User: What are we starting from, and how does it sit?
The target is calmodulin-like protein 1: MAEAHNLTDGQISEFKEAFALFDKDGDGTITTDELGVVMRSLGQNPTEAELQEMITEVDTDGNGTIDFKEFVNLMAKKMKETDTEEELREAFKVFDKDGNGYISAAELRHVMTNLGEKLTEEEVDAMIKEADTDGDGQVDYNEFVKMMINVK
The binder is a nanobody: QVQLVESGGGLAQAGGSLRLSCAASGRDPWIFARAWFRQPPGKEREFVAAGNWLLGKTYYADSVKGRFTISRDNAKNTVYLQMNSLKPEDTAVYYCAAGRLDYVYEPEDYDYWGQGTQVTVSS

Predicted structure:
Amino acid sequence: MAEAHNLTDGQISEFKEAFALFDKDGDGTITTDELGVVMRSLGQNPTEAELQEMITEVDTDGNGTIDFKEFVNLMAKKMKETDTEEELREAFKVFDKDGNGYISAAELRHVMTNLGEKLTEEEVDAMIKEADTDGDGQVDYNEFVKMMINVK
Amino acid sequence: QVQLVESGGGLAQAGGSLRLSCAASGRDPWIFARAWFRQPPGKEREFVAAGNWLLGKTYYADSVKGRFTISRDNAKNTVYLQMNSLKPEDTAVYYCAAGRLDYVYEPEDYDYWGQGTQVTVSS
């Protein structure tokens, strides 16, 4: 597995301290049951579904344990996803004057242009048509952001 | 649909440089991330570098940080990997990839792949 994460030494040290609190035997592992607790102690809030996906990804042997390297990789992925999603939501939120999670299609087009991508009018319309499933001219930008990030 | 074609691979001496190119044709408006992966002989494909051009972020594997630079020429829809200070360990087939903004480090997260270009670095 690639060692490609953008974590600082300070972040890795913080992760090691949190991980160590649950590595009671000192064998370098925690149980899969403890994953959520450790992540929440570090300021993450994974859903139960996300936790199950993470456990399935790393516990290929089914032995119920996670080593520190696997934990760091899971944290790096979760933190990057959260960072990207939050940046996109904040860009759209500027136009959500009512705070209801919706913006107009025209405002969505404006945001996409401001983010620096030269999309054609036809391309933007296709994205909006995909996002505006009700056809009411209002786009649920929380769902739109998820479409931009996660097609798995 | 998007098609990716790598070029620029070949033989290099240790300490030398190469620049790989990844030209994209076709359009998919949901694709904002471009990346390079490599597959060393007898090993699994591993992450090298990625760019999220919508948010202006770049990412590098620790093994290449400071030596490799990913860049994009948006007018040509082409992504580059400038590889400096090459080492024999950099020998691999290099693949470019394109995908959405998620999980930049995992090959499973990318929708489109090139055919690969061989890079061989001799000592």

Expert: It has no reliable modelled position on the target. Every structure and binding outcome here is a computed prediction, not a measurement. Numbering runs sequentially along each chain.

User: What about changing binder arginine 27 to glycine, leucine 54 to glutamate and tyrosine 103 to phenylalanine?

Expert: These sit in the binding loops CDR1, CDR2 and CDR3 respectively, with no dependable contacts. The design comes out behind in the prediction. It also lacks a settled position, so contacts cannot explain why.

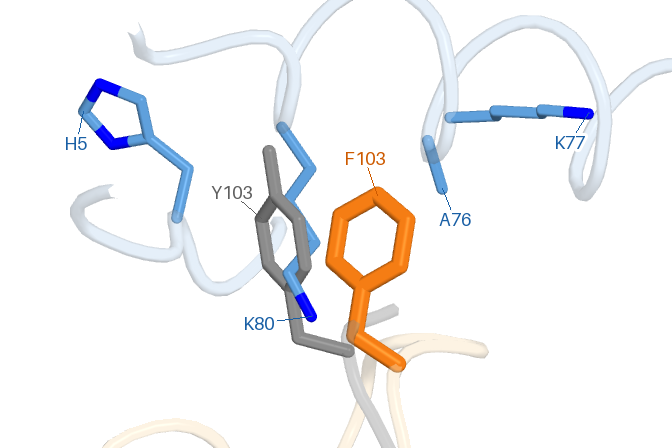
Tyrosine 103 to phenylalanine, old binder overlaid on the new pose, with the old side chain gray, the new orange, and target His5, Ala76, Lys77 and Lys80 blue. In every panel, a dashed line is a polar contact in that particular model; the text follows the consensus of the predictions, so the two can differ.

User: And leucine 54 to phenylalanine, with aspartate 102 to glycine in CDR3?

Expert: Neither starts with reliable contacts. The pair is predicted to improve binding and becomes the running best. Phe54 nestles against target Leu88, Phe92, Met112, Leu115 and Met148, while Gly102 grazes target Thr84 and Ile149. An aromatic ring plausibly suits that greasy patch, though either substitution could be responsible.

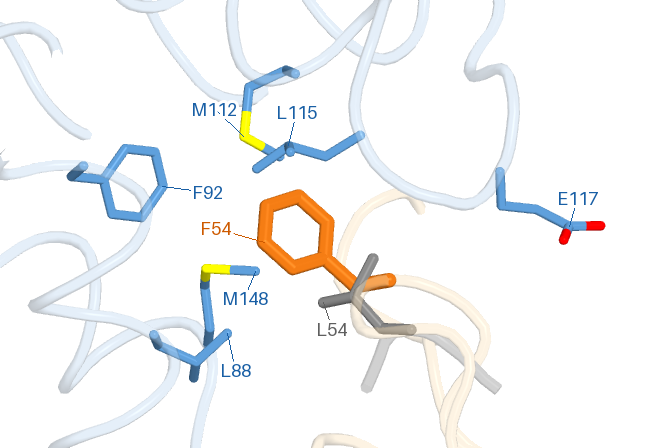
Leucine 54 to phenylalanine, with target Leu88, Phe92, Met112, Leu115 and Met148.

User: What about glutamate 106 to aspartate and proline 107 to lysine?

Expert: In CDR3, Glu106 rests against target Lys77, and Pro107 has no stable contact. The modelled interaction gets stronger, so both carry forward. Asp106 forms a salt bridge with target Lys77, despite the like-charged Glu57 nearby, while Lys107 stays unengaged. Binder Asp109 also gains a hydrogen bond to target Asn150's backbone. These polar contacts may help.

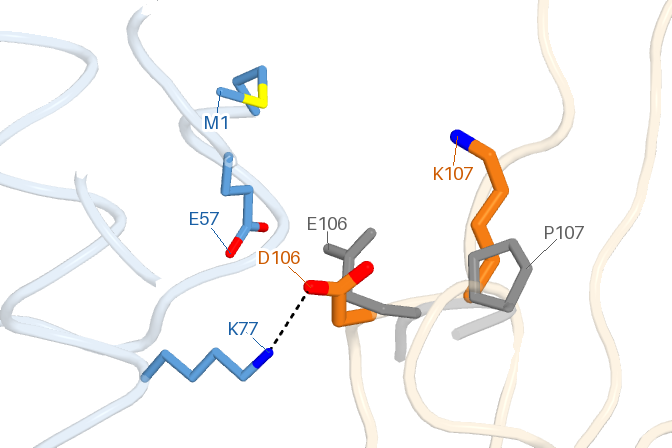
Glutamate 106 to aspartate and proline 107 to lysine, with target Met1, Glu57 and Lys77.

User: Suppose we return aspartate 106 to glutamate?

Expert: Asp106 pairs with target Lys77. The prediction is essentially unchanged, and aspartate stays. Glutamate makes the same bridge, suggesting that either acid serves and that the earlier gain owes more to the change at 107.

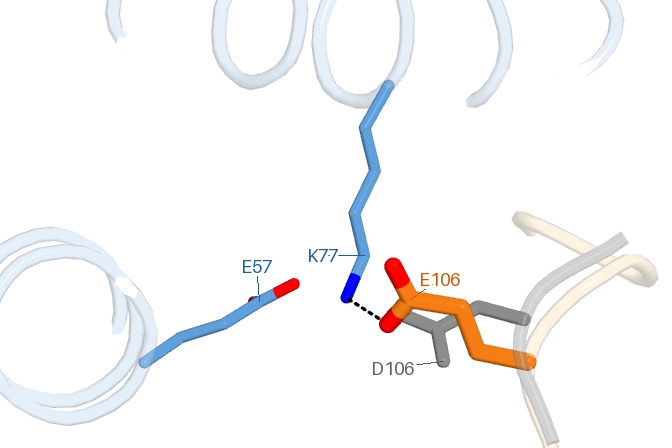
Aspartate 106 to glutamate, with target Glu57 and Lys77.

User: How about phenylalanine 54 to aspartate and arginine 100 to threonine?

Expert: Phe54 occupies the greasy patch. Arg100, in CDR3, hydrogen-bonds to target Met147's backbone and leans on Ile149 and Asn150. The calculation strongly disfavors this design, which has no dependable placement. Burying a charge and losing arginine's reach could both be costly.

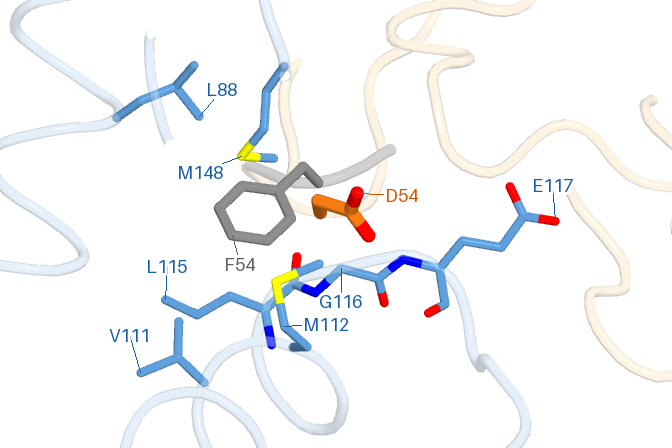
Phenylalanine 54 to aspartate, overlaid on the earlier pose, with target Leu88, Met112, Leu115 and Met148.

User: And isoleucine 31 to threonine with phenylalanine 54 to leucine?

Expert: Ile31, in CDR1, only brushes target Glu117, while Phe54 holds its patch. The pair is expected to reduce affinity, and the pose becomes uncertain. Leucine may fit less well, but the two effects are inseparable.

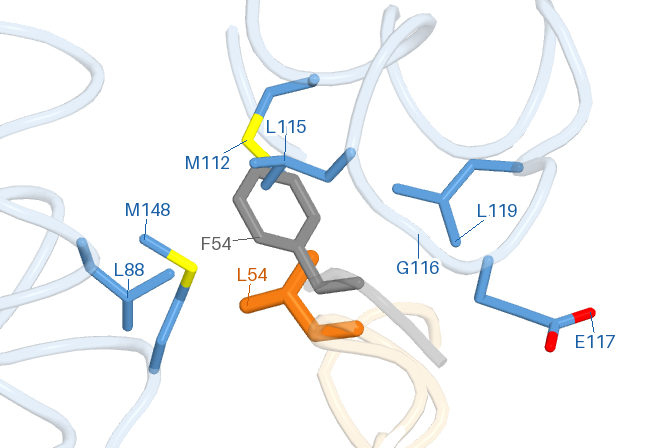
Phenylalanine 54 to leucine, with target Leu88, Met112, Leu115 and Met148.

User: What if phenylalanine 54 to leucine comes with tryptophan 53 to tyrosine?

Expert: Trp53, beside Phe54 in CDR2, lightly touches target Gly116 and Glu117. This design falls behind in the prediction, again without a firm pose. Suspicion falls on the shared Leu54, although it never appears as a lone substitution.

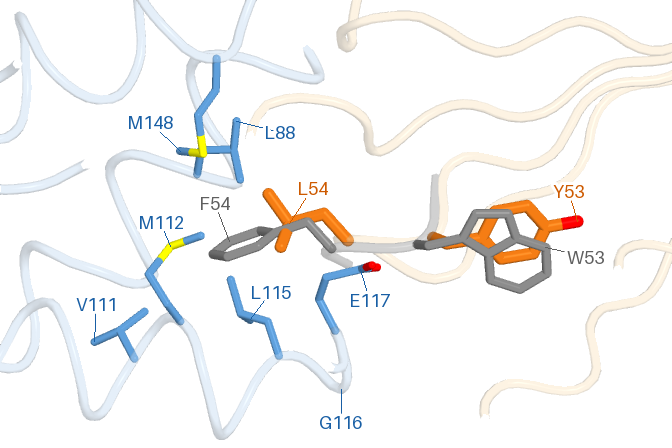
Phenylalanine 54 to leucine and tryptophan 53 to tyrosine, with target Leu88, Leu115, Gly116 and Glu117.

User: What does tryptophan 30 to isoleucine do?

Expert: Trp30, in CDR1, lies against target Met127, Glu130, Phe144, Met147 and Met148, and hydrogen-bonds to Glu130. The modelled interaction gets much weaker, with no reliable placement. Isoleucine is hydrophobic too, but lacks the broad ring and hydrogen-bond donor this pocket seems to need.

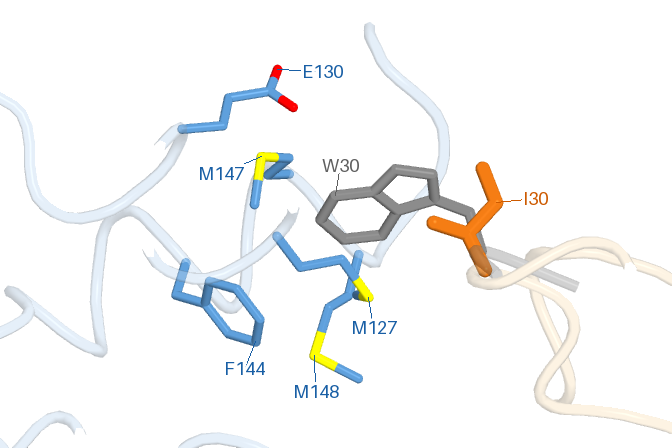
Tryptophan 30 to isoleucine, with target Met127, Glu130, Phe144, Met147 and Met148.

User: And aspartate 109 to lysine?

Expert: Asp109, in CDR3, bridges to target Lys77 and bonds to Asn150's backbone, but lies near the like-charged Glu81. Predicted binding holds about level, so aspartate remains. Lysine bridges to target Glu81 instead, apparently trading one charged partner for another.

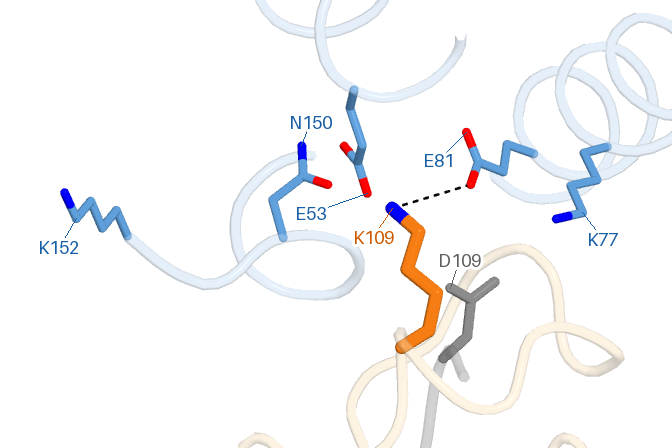
Aspartate 109 to lysine, with target Lys77, Glu81 and Asn150.

User: What about tyrosine 59 to tryptophan?

Expert: Tyr59, in CDR2, rests on target Lys80. The substitution is predicted to impair binding. Tryptophan finds no lasting contact, and binder Leu101 loses its backbone bond to target Asn150. The bulkier ring may unsettle the fit.

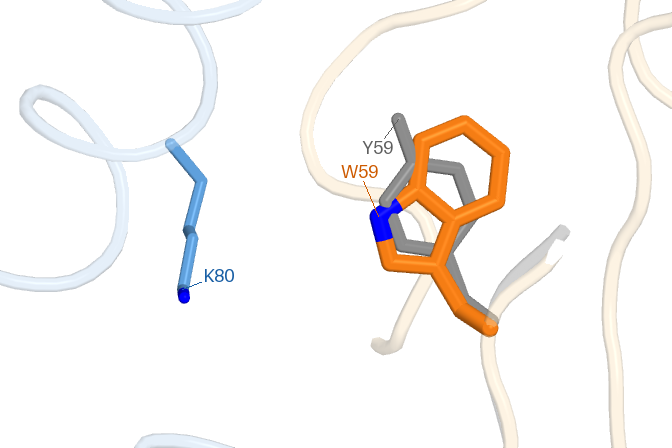
Tyrosine 59 to tryptophan, with target Lys80.

User: And phenylalanine 32 to tyrosine?

Expert: Phe32, in CDR1, contacts target Met112, Glu117 and Met148. The calculation shows no real preference, and phenylalanine stays. Tyrosine keeps those partners, so its hydroxyl appears to add little.

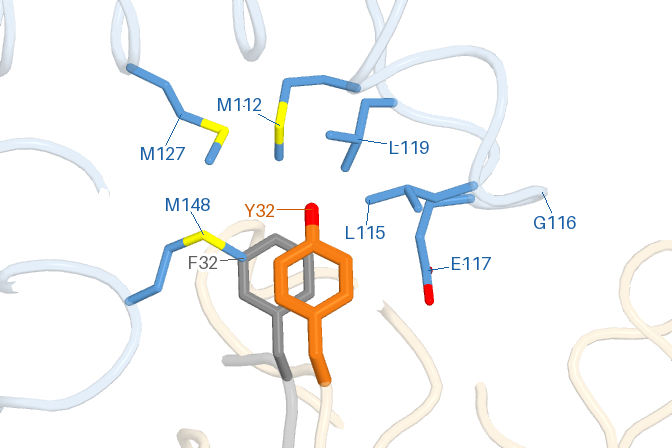
Phenylalanine 32 to tyrosine, with target Met112, Glu117 and Met148.

User: How does valine 104 to proline fare?

Expert: Val104, in CDR3, has no consistent partner. The design comes out ahead in the prediction and becomes the running best. Proline settles against target Lys80, and binder Asp109 no longer crowds target Glu81. The rigid ring may hold the loop in a useful shape.

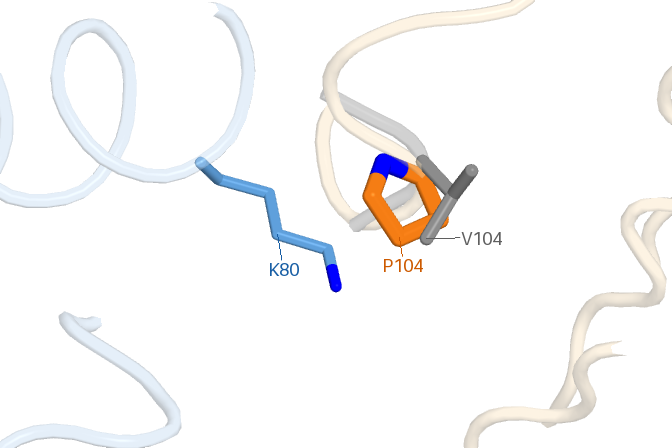
Valine 104 to proline, with target Lys80.

User: What about asparagine 52 to glutamate?

Expert: Asn52, in CDR2, makes no persistent contact. The substitution is expected to enhance affinity and is kept. Glutamate has no steady partner either, and binder Asp109 is back near target Glu81, so the contacts leave the gain unexplained.

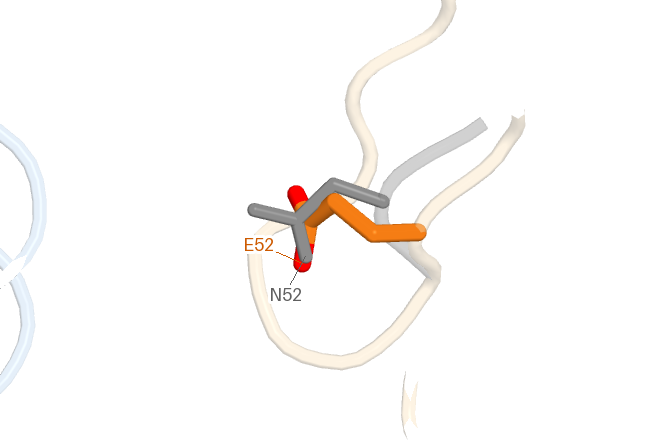
Asparagine 52 to glutamate, with no target residue near enough to draw.

User: What does tryptophan 30 to isoleucine do in this background?

Expert: Trp30 still fills its pocket and bonds to target Glu130. The calculation disfavors the design. Ile30 makes no stable contact, and binder Arg27 loses its bridge to target Glu123, though binder Glu52 gains one to target Lys80. Tryptophan probably anchors CDR1.

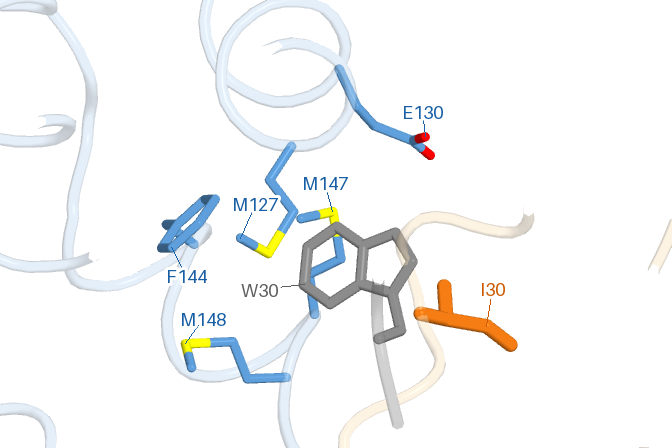
Tryptophan 30 to isoleucine, with target Met127, Glu130, Phe144, Met147 and Met148.

User: And phenylalanine 54 to proline, tyrosine 103 to tryptophan and aspartate 106 to glutamate?

Expert: Phe54 touches target Leu88, Met112, Leu115 and Met148. Tyr103 lies along target Ala76, Lys77 and Lys80, and Asp106 bridges to Lys77. The modelled interaction strengthens, making this the running best. Pro54 touches only target Leu115 and Glu117, but Trp103 and Glu106 keep the old partners and both reach target Ala2, with Glu106 bonding to its backbone. Binder Glu52 also bridges to target Lys80. These additions may outweigh the smaller footprint at 54, though no single substitution can be credited.

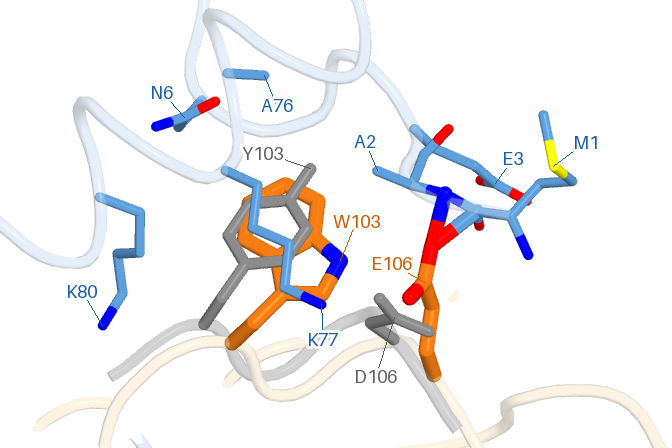
Tyrosine 103 to tryptophan and aspartate 106 to glutamate, with target Ala2, Ala76, Lys77 and Lys80.

User: What about arginine 27 to glycine, proline 29 to glutamate and glutamate 106 to isoleucine?

Expert: In CDR1, Arg27 bonds to target Thr120 and bridges to Glu123, while Pro29 rests on target Glu123 and Met127. Glu106 holds target Ala2 and Lys77. The design drops far behind in the prediction, losing its defined pose. Removing two salt bridges and placing an acid near target Glu123 could all contribute.

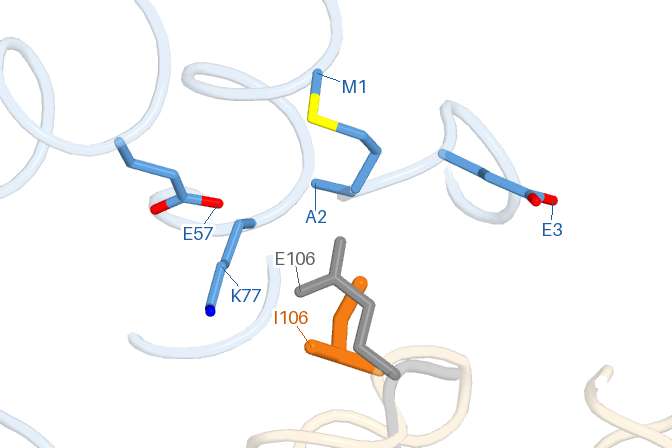
Glutamate 106 to isoleucine, overlaid on the earlier pose, with target Ala2, Glu57 and Lys77.

User: And glycine 102 to phenylalanine?

Expert: Gly102 makes a backbone hydrogen bond with target Lys80. Expected affinity hardly moves, so glycine stays. Phenylalanine keeps that bond and touches target Glu81 and Ile149, but binder Phe32, Tyr59 and Trp103 each lose a contact, perhaps cancelling the gain.

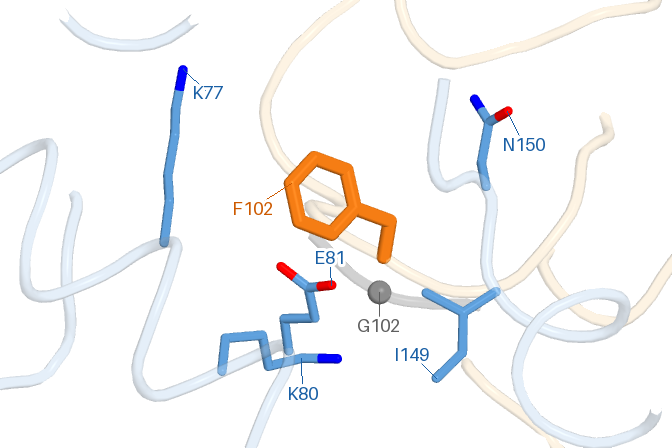
Glycine 102 to phenylalanine, with target Lys80, Glu81 and Ile149.

User: Which design is best overall?

Expert: The one carrying Glu52, Pro54, Gly102, Trp103, Pro104 and Lys107, with 106 back at glutamate. It comes out far ahead of the start in the prediction, with a confidently modelled interface.
Its sequence is: QVQLVESGGGLAQAGGSLRLSCAASGRDPWIFARAWFRQPPGKEREFVAAGEWPLGKTYYADSVKGRFTISRDNAKNTVYLQMNSLKPEDTAVYYCAAGRLGWPYEKEDYDYWGQGTQVTVSS

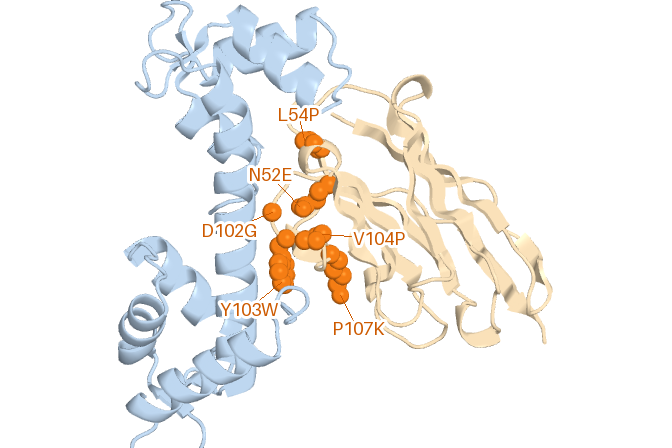
The whole final complex, target pale blue and binder pale orange, with side chains that differ from the start as orange spheres.

User: So what does this target want from a binder?

Expert: The predictions favor nonpolar side chains on its methionine-rich surface: tryptophan at binder position 30, phenylalanine or tyrosine at 32, and Leu55 and Leu101 against target Leu88. At binder position 54, phenylalanine and proline both appear in favored designs.

Around target Lys77 and Lys80, they favor binder Tyr59, Pro104, an aromatic at 103, and acids at 52 and 106, while 109 accepts either charge. Binder Arg27 and Arg72 meet target Glu123 and Glu117, and binder Arg100 and Leu101 hydrogen-bond to the backbone near the target's C-terminus, though none of these four is varied alone.

The calculation argues most clearly against isoleucine at binder position 30 and tryptophan at 59. On weaker evidence from combined substitutions, it also discourages an acid or leucine at 54, and giving up Arg27, Pro29, Arg100 or the acid at 106.